User: The target is a TIGR02452 family protein from Actinomycetes, possibly a single domain of it: MRAAGDFYRYHRAHDDLTYSDRVIYSPRVPVFRDDKGNLLPEPYEVSFLTAAAPNRSAIVRNQPERAAGIPAALLRRAVRVLHVAAAHGHRRLVLGAWGCGVFGNDPAVVAETFRLALLDNRYFDHVVFAVLDRQKGTSTLAAFVEALT

The starting antibody Fv, numbered sequentially along each chain, is: VH: EVQLQESGPSLVKPSQTLSLTCSVTGDSITSRYWSWIRKFPGNKLEYMGYIDTNGLALYHPSLKSRISITRDTSKNQYYLQLNSVTTEDTATYYCARFNGYYWGQGTSVTVSS VL: DIVLTQSPATLSVTPGDSVSLSCRASQSVDVFLHWYQQKSHESPRLLIKYARTLMSGIPSRFSGSGSGTDFTLSINSVETEDFGMYFCQQLLDEPHTFGGGTKLEIK

Structure prediction before any mutation:
Amino acid sequence: MRAAGDFYRYHRAHDDLTYSDRVIYSPRVPVFRDDKGNLLPEPYEVSFLTAAAPNRSAIVRNQPERAAGIPAALLRRAVRVLHVAAAHGHRRLVLGAWGCGVFGNDPAVVAETFRLALLDNRYFDHVVFAVLDRQKGTSTLAAFVEALT
Amino acid sequence: EVQLQESGPSLVKPSQTLSLTCSVTGDSITSRYWSWIRKFPGNKLEYMGYIDTNGLALYHPSLKSRISITRDTSKNQYYLQLNSVTTEDTATYYCARFNGYYWGQGTSVTVSS
Amino acid sequence: DIVLTQSPATLSVTPGDSVSLSCRASQSVDVFLHWYQQKSHESPRLLIKYARTLMSGIPSRFSGSGSGTDFTLSINSVETEDFGMYFCQQLLDEPHTFGGGTKLEIK
Repeated sequence: MRAAGDFYRYHRAHDDLTYSDRVIYSPRVPVFRDDKGNLLPEPYEVSFLTAAAPNRSAIVRNQPERAAGIPAALLRRAVRVLHVAAAHGHRRLVLGAWGCGVFGNDPAVVAETFRLALLDNRYFDHVVFAVLDRQKGTSTLAAFVEALT
Repeated sequence: EVQLQESGPSLVKPSQTLSLTCSVTGDSITSRYWSWIRKFPGNKLEYMGYIDTNGLALYHPSLKSRISITRDTSKNQYYLQLNSVTTEDTATYYCARFNGYYWGQGTSVTVSS
Repeated sequence: DIVLTQSPATLSVTPGDSVSLSCRASQSVDVFLHWYQQKSHESPRLLIKYARTLMSGIPSRFSGSGSGTDFTLSINSVETEDFGMYFCQQLLDEPHTFGGGTKLEIK
């Protein structure tokens, strides 16, 4: 995504490892290939929202005074993502395990902030959490299941 | 089912190091954050610190000079060391999964000569 | 550190009474507040997460409300099993501080 490259250059230019509340909306992006790289018989369009999670691992190591802002930032940004999606008319969402990898955010906190955001912002007919868990076990998925059920 | 169990001495002399172990079953210690919390006589709870998914520990500022939280992923255990204890460290010590979803049963530690 | 002040320190009631326990934060913690119950000789048990969400397996007579600085735990029709200590904990700022507790005891 062209806009995603500019998004991370912006954030790397700033010292605040919590990053910002900026959300990039990329409408109607054509998808030509499946997950294995094979060309699809017909491309289809997906709209994307790009938002930063705080780099918690780096914050704890290098900017510990900013750790206090992480839960509030996660919730505020989750709400903003939902608002932008709704404002552009979307009623079906796929959400990911935002910032739980190398950025070190607690999967339970991430899951709870999306749950809280969705409870107060009921714009959508269908919400799916696509949780990629490449670490040993299914710990990120388990945190999401525990929070959302 | 996630279970936590504390182990260690019930009596420690002043100026010595308190060392406690938390054994975790039903969850991997690298997949979550894990905390140490203590309850003083008089029912006051103090959050001592935690170890994150990357093995980095954060501590209550008042304890930072004498506390260490570490882990051994092969044993699925994490540890508390509290150096230079005084009688004011007498408390029940709990291990807990971060945000309080699961707690150990607690272990009573008395610091006395 | 964010200071959590719980009141009253002790609340004496008869089973069947309805009660409210207060937790006030020295600065806003948004919704990042948990409520725990601790009975004698037991570990704390999480009752309410994130100010108002009842944990699975907790009786519906318990409820939580509030945001920002003022939080309330309510128990409708106290049962004999409810007596013990109740603590709030904030999870916005590290260290994640606890309130001083409210003892709920039989009148």

Model: All the effects described here are computed at the interface of predicted structures, and neither structures nor outcomes are measured.

User: What does VH Ala57Thr do?

Model: It ranks higher than the start and becomes the running best. Alanine at this CDR-H2 position makes no consistent contact, while the larger threonine just grazes the target's Val60. So light a touch may not explain the whole gain.

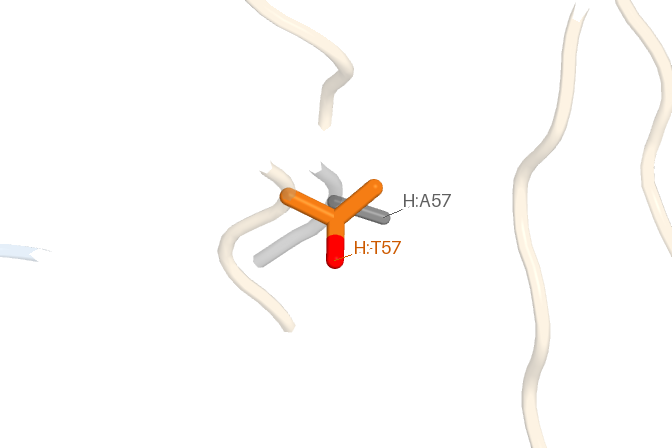
VH Ala57Thr has no target residue near enough to draw; these close-ups show old side chains in gray, new ones in orange and target residues in blue. These views use one predicted model apiece and draw its polar contacts as dashes; the text counts only contacts that most of the models share.

User: What about VH Arg32Ile in CDR-H1?

Model: This variant ranks far lower. The arginine lies against the target's Ala143 and forms a salt bridge with Glu146. Isoleucine has neither that reach nor that charge, which may be why the complex can no longer be modelled with confidence.

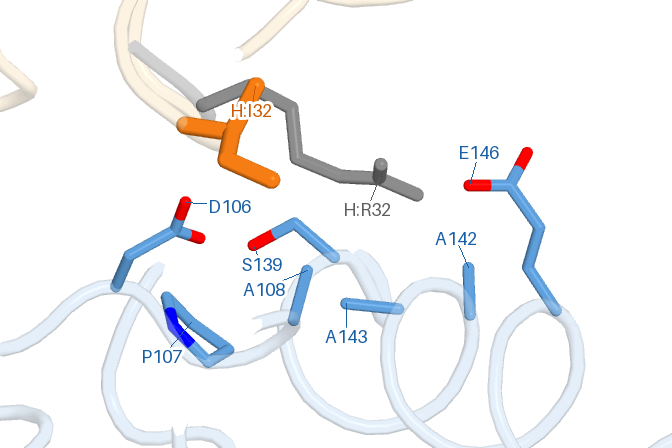
VH Arg32Ile, overlaid on the earlier pose, near target Ala143 and Glu146.

User: Suppose VH Leu56His, VH Tyr101Phe and VL Leu92Asn are combined?

Model: Together they are predicted to be very damaging. VH Leu56 covers the target's Ser57, Val60 and Arg61, VH Tyr101 rests against Glu146, and VL Leu92 meets Pro71 and Ala72. Both leucines turn polar, plausibly a poor match for their largely nonpolar partners, and the tyrosine loses its hydroxyl. No reliable pose emerges, and the blame cannot be divided.

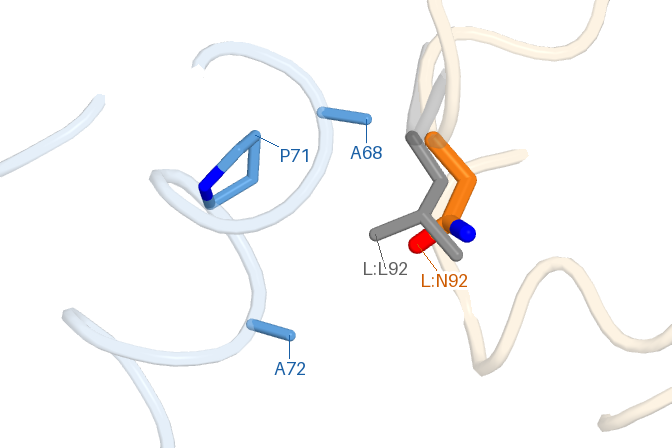
VL Leu92Asn, overlaid on the earlier pose, with target Ala68, Pro71 and Ala72.

User: How does VL Phe32Thr fare with VL Tyr50Trp?

Model: The pair ranks much worse, leaving the antibody's placement uncertain. In the running best, VL Phe32 in CDR-L1 spans the target's Pro71, Ala72, Leu75 and Thr113, while VL Tyr50 in CDR-L2 lies along Glu112 and Leu116. Threonine may cover too little, tryptophan may crowd its site, or both.

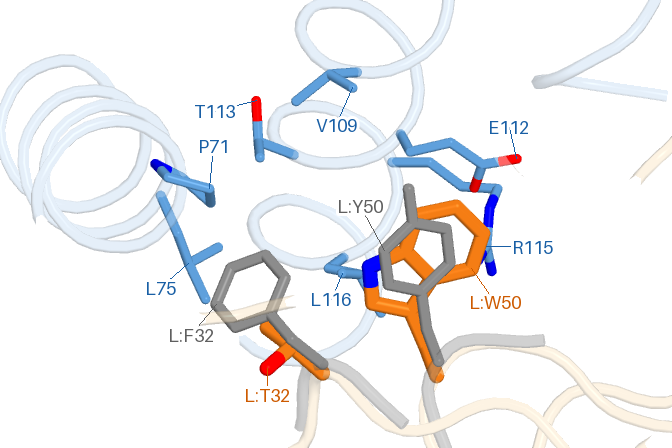
VL Phe32Thr and VL Tyr50Trp, overlaid on the earlier pose, near target Pro71, Leu75, Glu112 and Leu116.

User: And VL Phe32Met by itself?

Model: It is expected to be a much weaker binder, with no dependable pose. Methionine is hydrophobic too, but flexible and without a flat face. The target's patch around Pro71 and Leu75 therefore seems to need the shape of the ring as well as its nonpolar character.

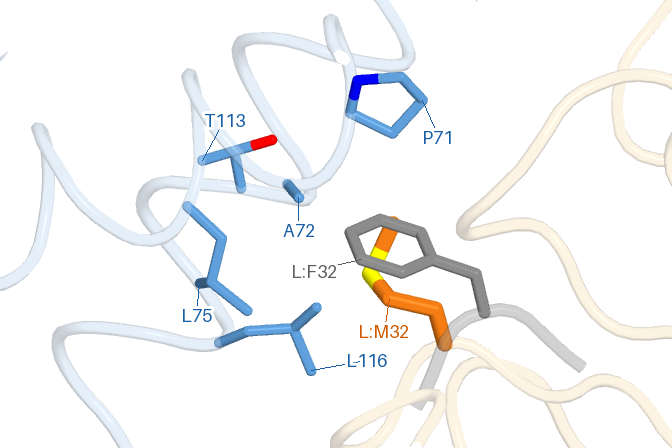
VL Phe32Met with target Pro71, Ala72, Leu75, Thr113 and Leu116.

User: What happens with VH Tyr33Asn, VH Phe98Lys and VL Tyr50Asp?

Model: That combination ranks far below the running best and has no trustworthy pose. VH Tyr33 ordinarily sits against the target's Arg56 and Asp106, hydrogen bonding to Arg56 and the backbone of Gly104 and Asp106. VH Phe98 only brushes Asp106 and Val109. Aspartate at VL 50 would replace a ring with a negative charge beside the target's Glu112, a possible source of repulsion, though no single cause is isolated.

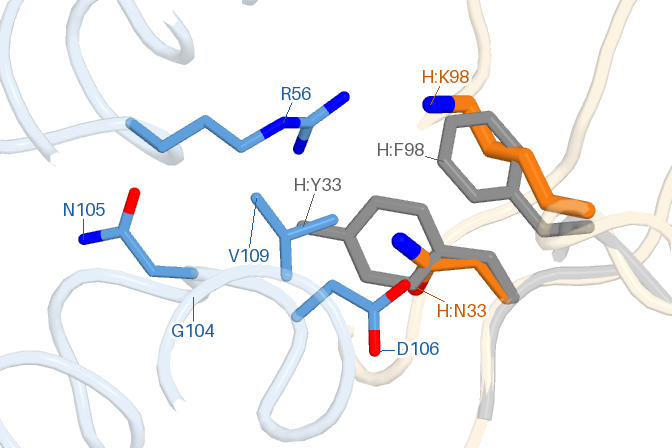
VH Tyr33Asn and VH Phe98Lys, overlaid on the earlier pose, near target Arg56, Gly104, Asp106 and Val109.

User: What does VH Phe98Lys do alone?

Model: It is predicted to be advantageous and is carried forward. Where the CDR-H3 phenylalanine hardly reached the target, lysine forms a salt bridge with Asp106 in a target loop. That apparently outweighs losses in CDR-H2, where VH Tyr50 no longer leans on Arg56, and VH Asn54 and VH Leu56 give up their hydrogen bond and packing, respectively, with Ser57. The preceding variant's drop thus probably involves its other substitutions.

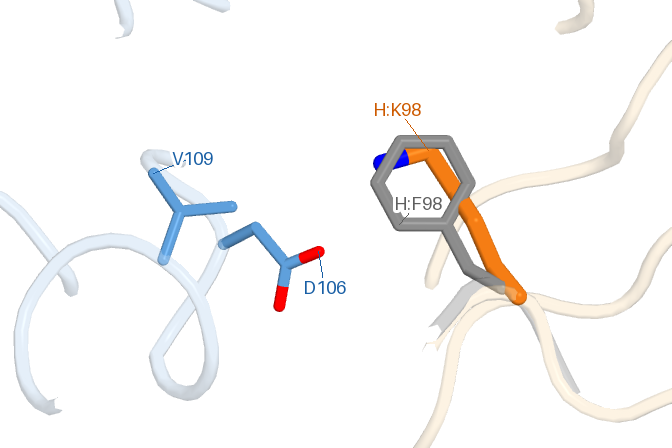
VH Phe98Lys with target Asp106 and Val109.

User: How about VL Asp30Phe?

Model: It ranks about level, so the running best stays. The CDR-L1 aspartate skims the target's Leu75, whereas phenylalanine settles against Ala72. The added nonpolar contact brings no clear benefit.

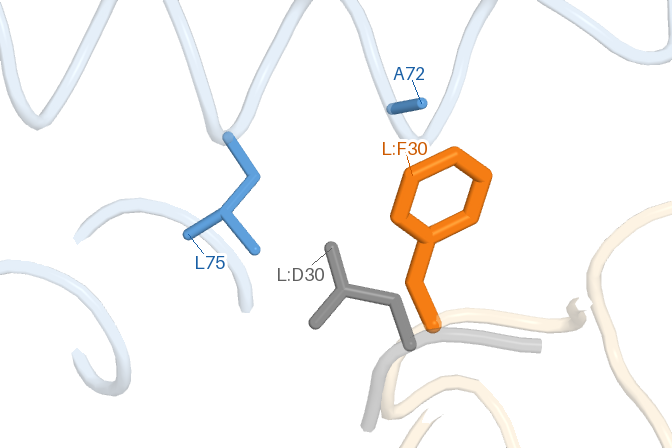
VL Asp30Phe with target Ala72 and Leu75.

User: What comes of VL Lys49Gln, VL Thr53Asp and VL Asp93Trp?

Model: The variant ranks far worse and cannot be placed confidently. Framework residue VL Lys49, though near the like charge of the target's Arg115, makes a salt bridge with Glu112 and a hydrogen bond to the Ala147 backbone. VL Thr53 hydrogen bonds to Arg115, and VL Asp93 touches Ala68. Losing the salt bridge is a plausible cause, but so are the new acid and the bulky tryptophan.

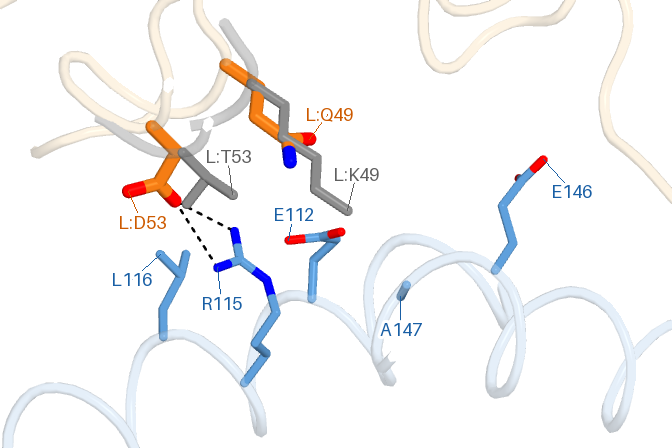
VL Lys49Gln and VL Thr53Asp near target Glu112, Arg115 and Ala147.

User: And VH Tyr33Ser with VL Leu91Arg and VL Asp93His?

Model: These are predicted to be tolerated, with no real change in rank, and are not kept. Serine gives up the tyrosine's bonds to the target's Arg56 and Gly104 and only grazes Asp106. In CDR-L3, arginine brushes Pro71 as leucine did, and histidine keeps the contact with Ala68. VL Lys49 also loses its bond to Ala147. The contacts don't explain why these losses cost so little.

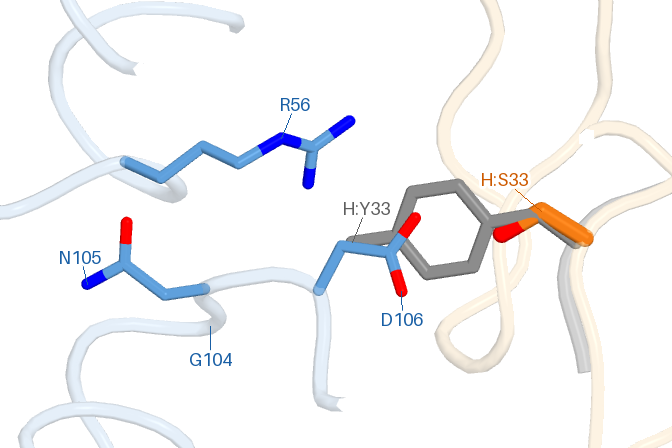
VH Tyr33Ser with target Arg56, Gly104, Asn105 and Asp106.

User: What is the effect of VL Val31Ile?

Model: Its rank is essentially unchanged, and valine stays. The extra carbon turns glancing contacts with the target's Leu75 and Leu116 into fuller packing, but apparently adds too little to matter.

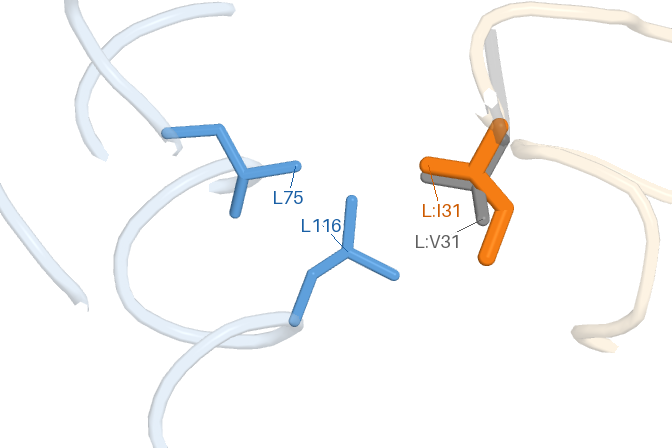
VL Val31Ile with target Leu75 and Leu116.

User: Where does VH Tyr33Lys with VH Tyr101Ile land?

Model: It ranks much lower, without a credible pose. Lysine would bring a positive charge to the ring's site beside the target's Arg56, and isoleucine removes the CDR-H3 ring that lies against Glu146. Either could contribute.

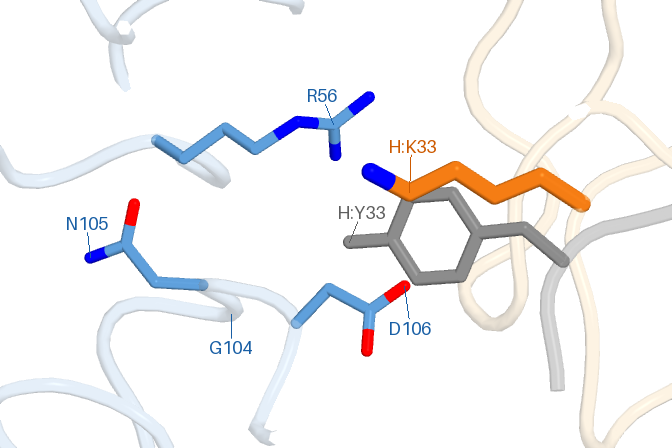
VH Tyr33Lys with target Arg56, Gly104, Asn105 and Asp106.

User: What about VH Asn54Tyr plus VL Arg52Asp?

Model: This is expected to be a far weaker binder, and it adopts a different pose. VH Asn54 was just touching the target's Ser57, but the tyrosine ends up against Phe124 and Val127. VL Arg52 had a salt bridge with Asp120, while aspartate finds no lasting partner. Reversing that charge may help dislodge the antibody, although the tyrosine could also be responsible.

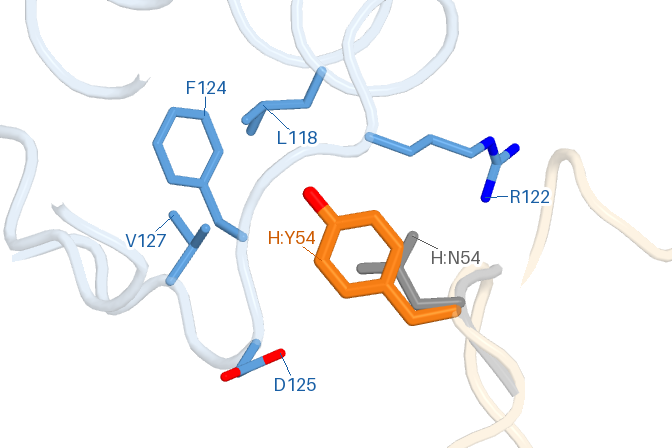
VH Asn54Tyr near target Phe124 and Val127, with the earlier binder overlaid on the new pose.

User: How does VH Arg32Glu compare?

Model: It is predicted to be severely damaging, and the pose becomes unreliable. The arginine now rests on the target's Ala142 and still pairs with Glu146, so glutamate would set acid against acid. Together with the isoleucine result, this suggests a need for a long, positive side chain.

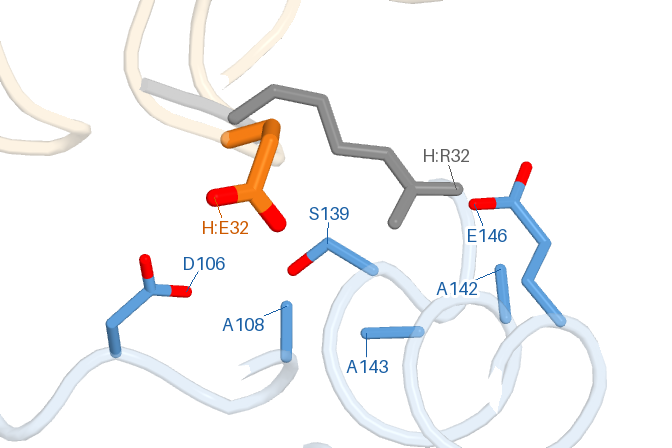
VH Arg32Glu, overlaid on the earlier pose, near target Ala142 and Glu146.

User: What do VL Val31Tyr and VL Leu91Val do together?

Model: They rank better and give a new running best. Tyrosine lies firmly against the target's Leu116, where valine only skimmed Leu75 and Leu116. Position VL 91 stays in faint contact with Pro71. The broad ring may offer something isoleucine did not, but neither substitution is tested alone.

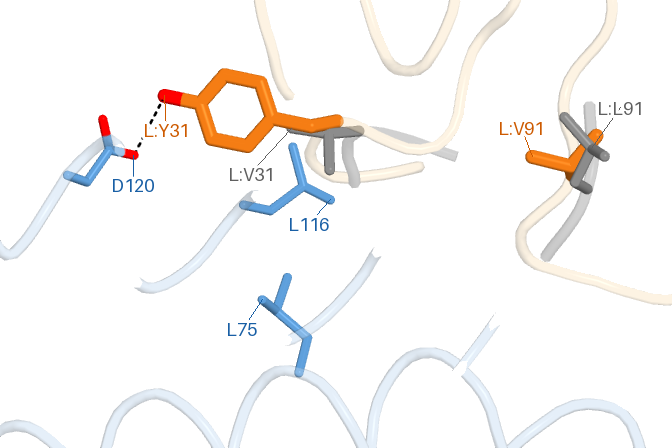
VL Val31Tyr and VL Leu91Val near target Leu75, Leu116 and Asp120.

User: And VH Tyr33Phe with VL Val91Leu and VL Pro95Ile?

Model: This variant ranks higher, and all three substitutions are carried forward. Phenylalanine stays against the target's Arg56 and Asp106 without the tyrosine's hydrogen bonds, so those appear dispensable. The restored VL Leu91 still just reaches Pro71. Neither residue at VL 95 contacts the target consistently, but neighboring VL Glu94 now meets Ala67, perhaps through a shift in CDR-L3. The credit belongs to the set.

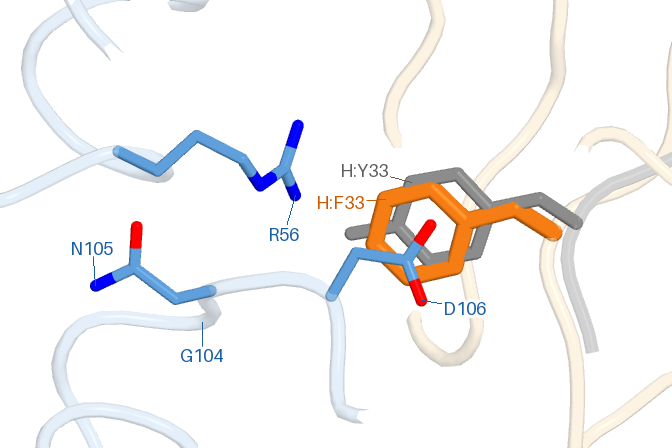
VH Tyr33Phe with target Arg56, Gly104, Asn105 and Asp106.

User: What does VH Phe33Lys do?

Model: It ranks worse and is not kept. Lysine gains a salt bridge with the target's Asp106 but sits close to the positive Arg56. That arginine loses its salt bridge with VH Asp52 and pairs with VL Glu94 instead. VH Leu56 also slips off Ser57, while VL Leu92 gains contact with Pro71. The repulsion and rearrangement seem to cost more than the new contacts return.

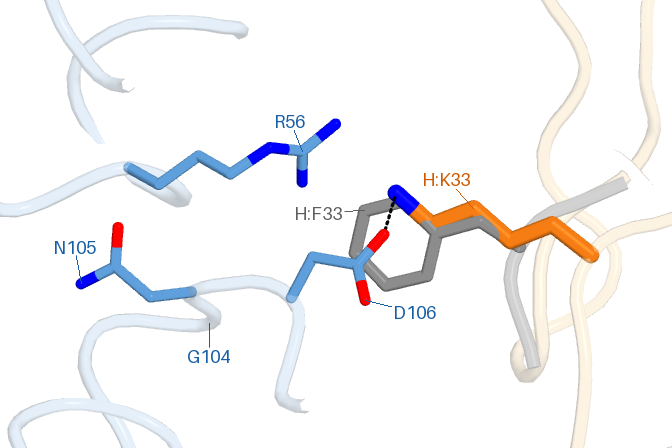
VH Phe33Lys with target Arg56, Gly104, Asn105 and Asp106.

User: Which design is best overall, and what does this target want?

Model: The best design carries VH Tyr33Phe, VH Ala57Thr, VH Phe98Lys, VL Val31Tyr and VL Pro95Ile. It ranks far higher than the start and has a confidently predicted interface.

Its sequence is: VH: EVQLQESGPSLVKPSQTLSLTCSVTGDSITSRFWSWIRKFPGNKLEYMGYIDTNGLTLYHPSLKSRISITRDTSKNQYYLQLNSVTTEDTATYYCARKNGYYWGQGTSVTVSS VL: DIVLTQSPATLSVTPGDSVSLSCRASQSVDYFLHWYQQKSHESPRLLIKYARTLMSGIPSRFSGSGSGTDFTLSINSVETEDFGMYFCQQLLDEIHTFGGGTKLEIK

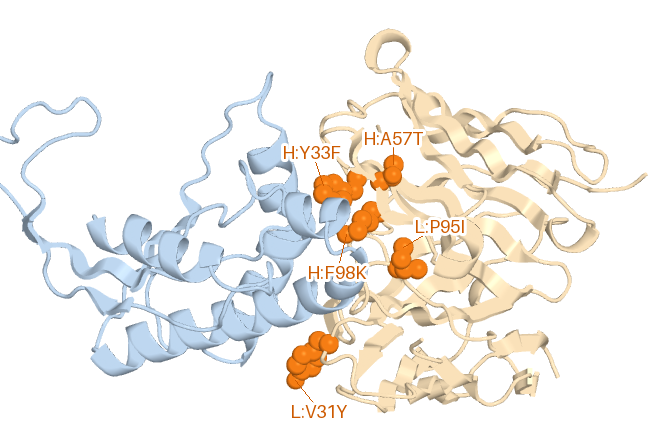
The final complex, with the target in pale blue, the binder in pale orange and side chains that differ from the start as orange spheres.

The predictions favor positive side chains facing the target's acids. Single substitutions support arginine at VH 32 for Glu146 and lysine at VH 98 for Asp106. VH Arg97 also pairs with Glu146, VL Lys49 with Glu112 and VL Arg52 with Asp120, though their individual worth is not isolated. The target's Arg56 takes an acid, VH Asp52, and a neutral neighbor at VH 33, phenylalanine in the best design.

On the target's helices, the predictions favor nonpolar cover, most clearly the ring of VL Phe32 over Pro71 and Leu75. The best design also sets VL Tyr31 and VL Tyr50 against Leu116, VH Tyr101 against Glu146, VH Leu56 against Val60 and VL Leu92 against Ala72, with VH Thr57 as a helpful neighbor. Positions VL 30 and VL 91 appear permissive.

The changes to avoid, by these predictions, are removing or reversing the charge at VH 32, giving up the ring at VL 32, and placing lysine at VH 33, where a new salt bridge comes with a like charge next door.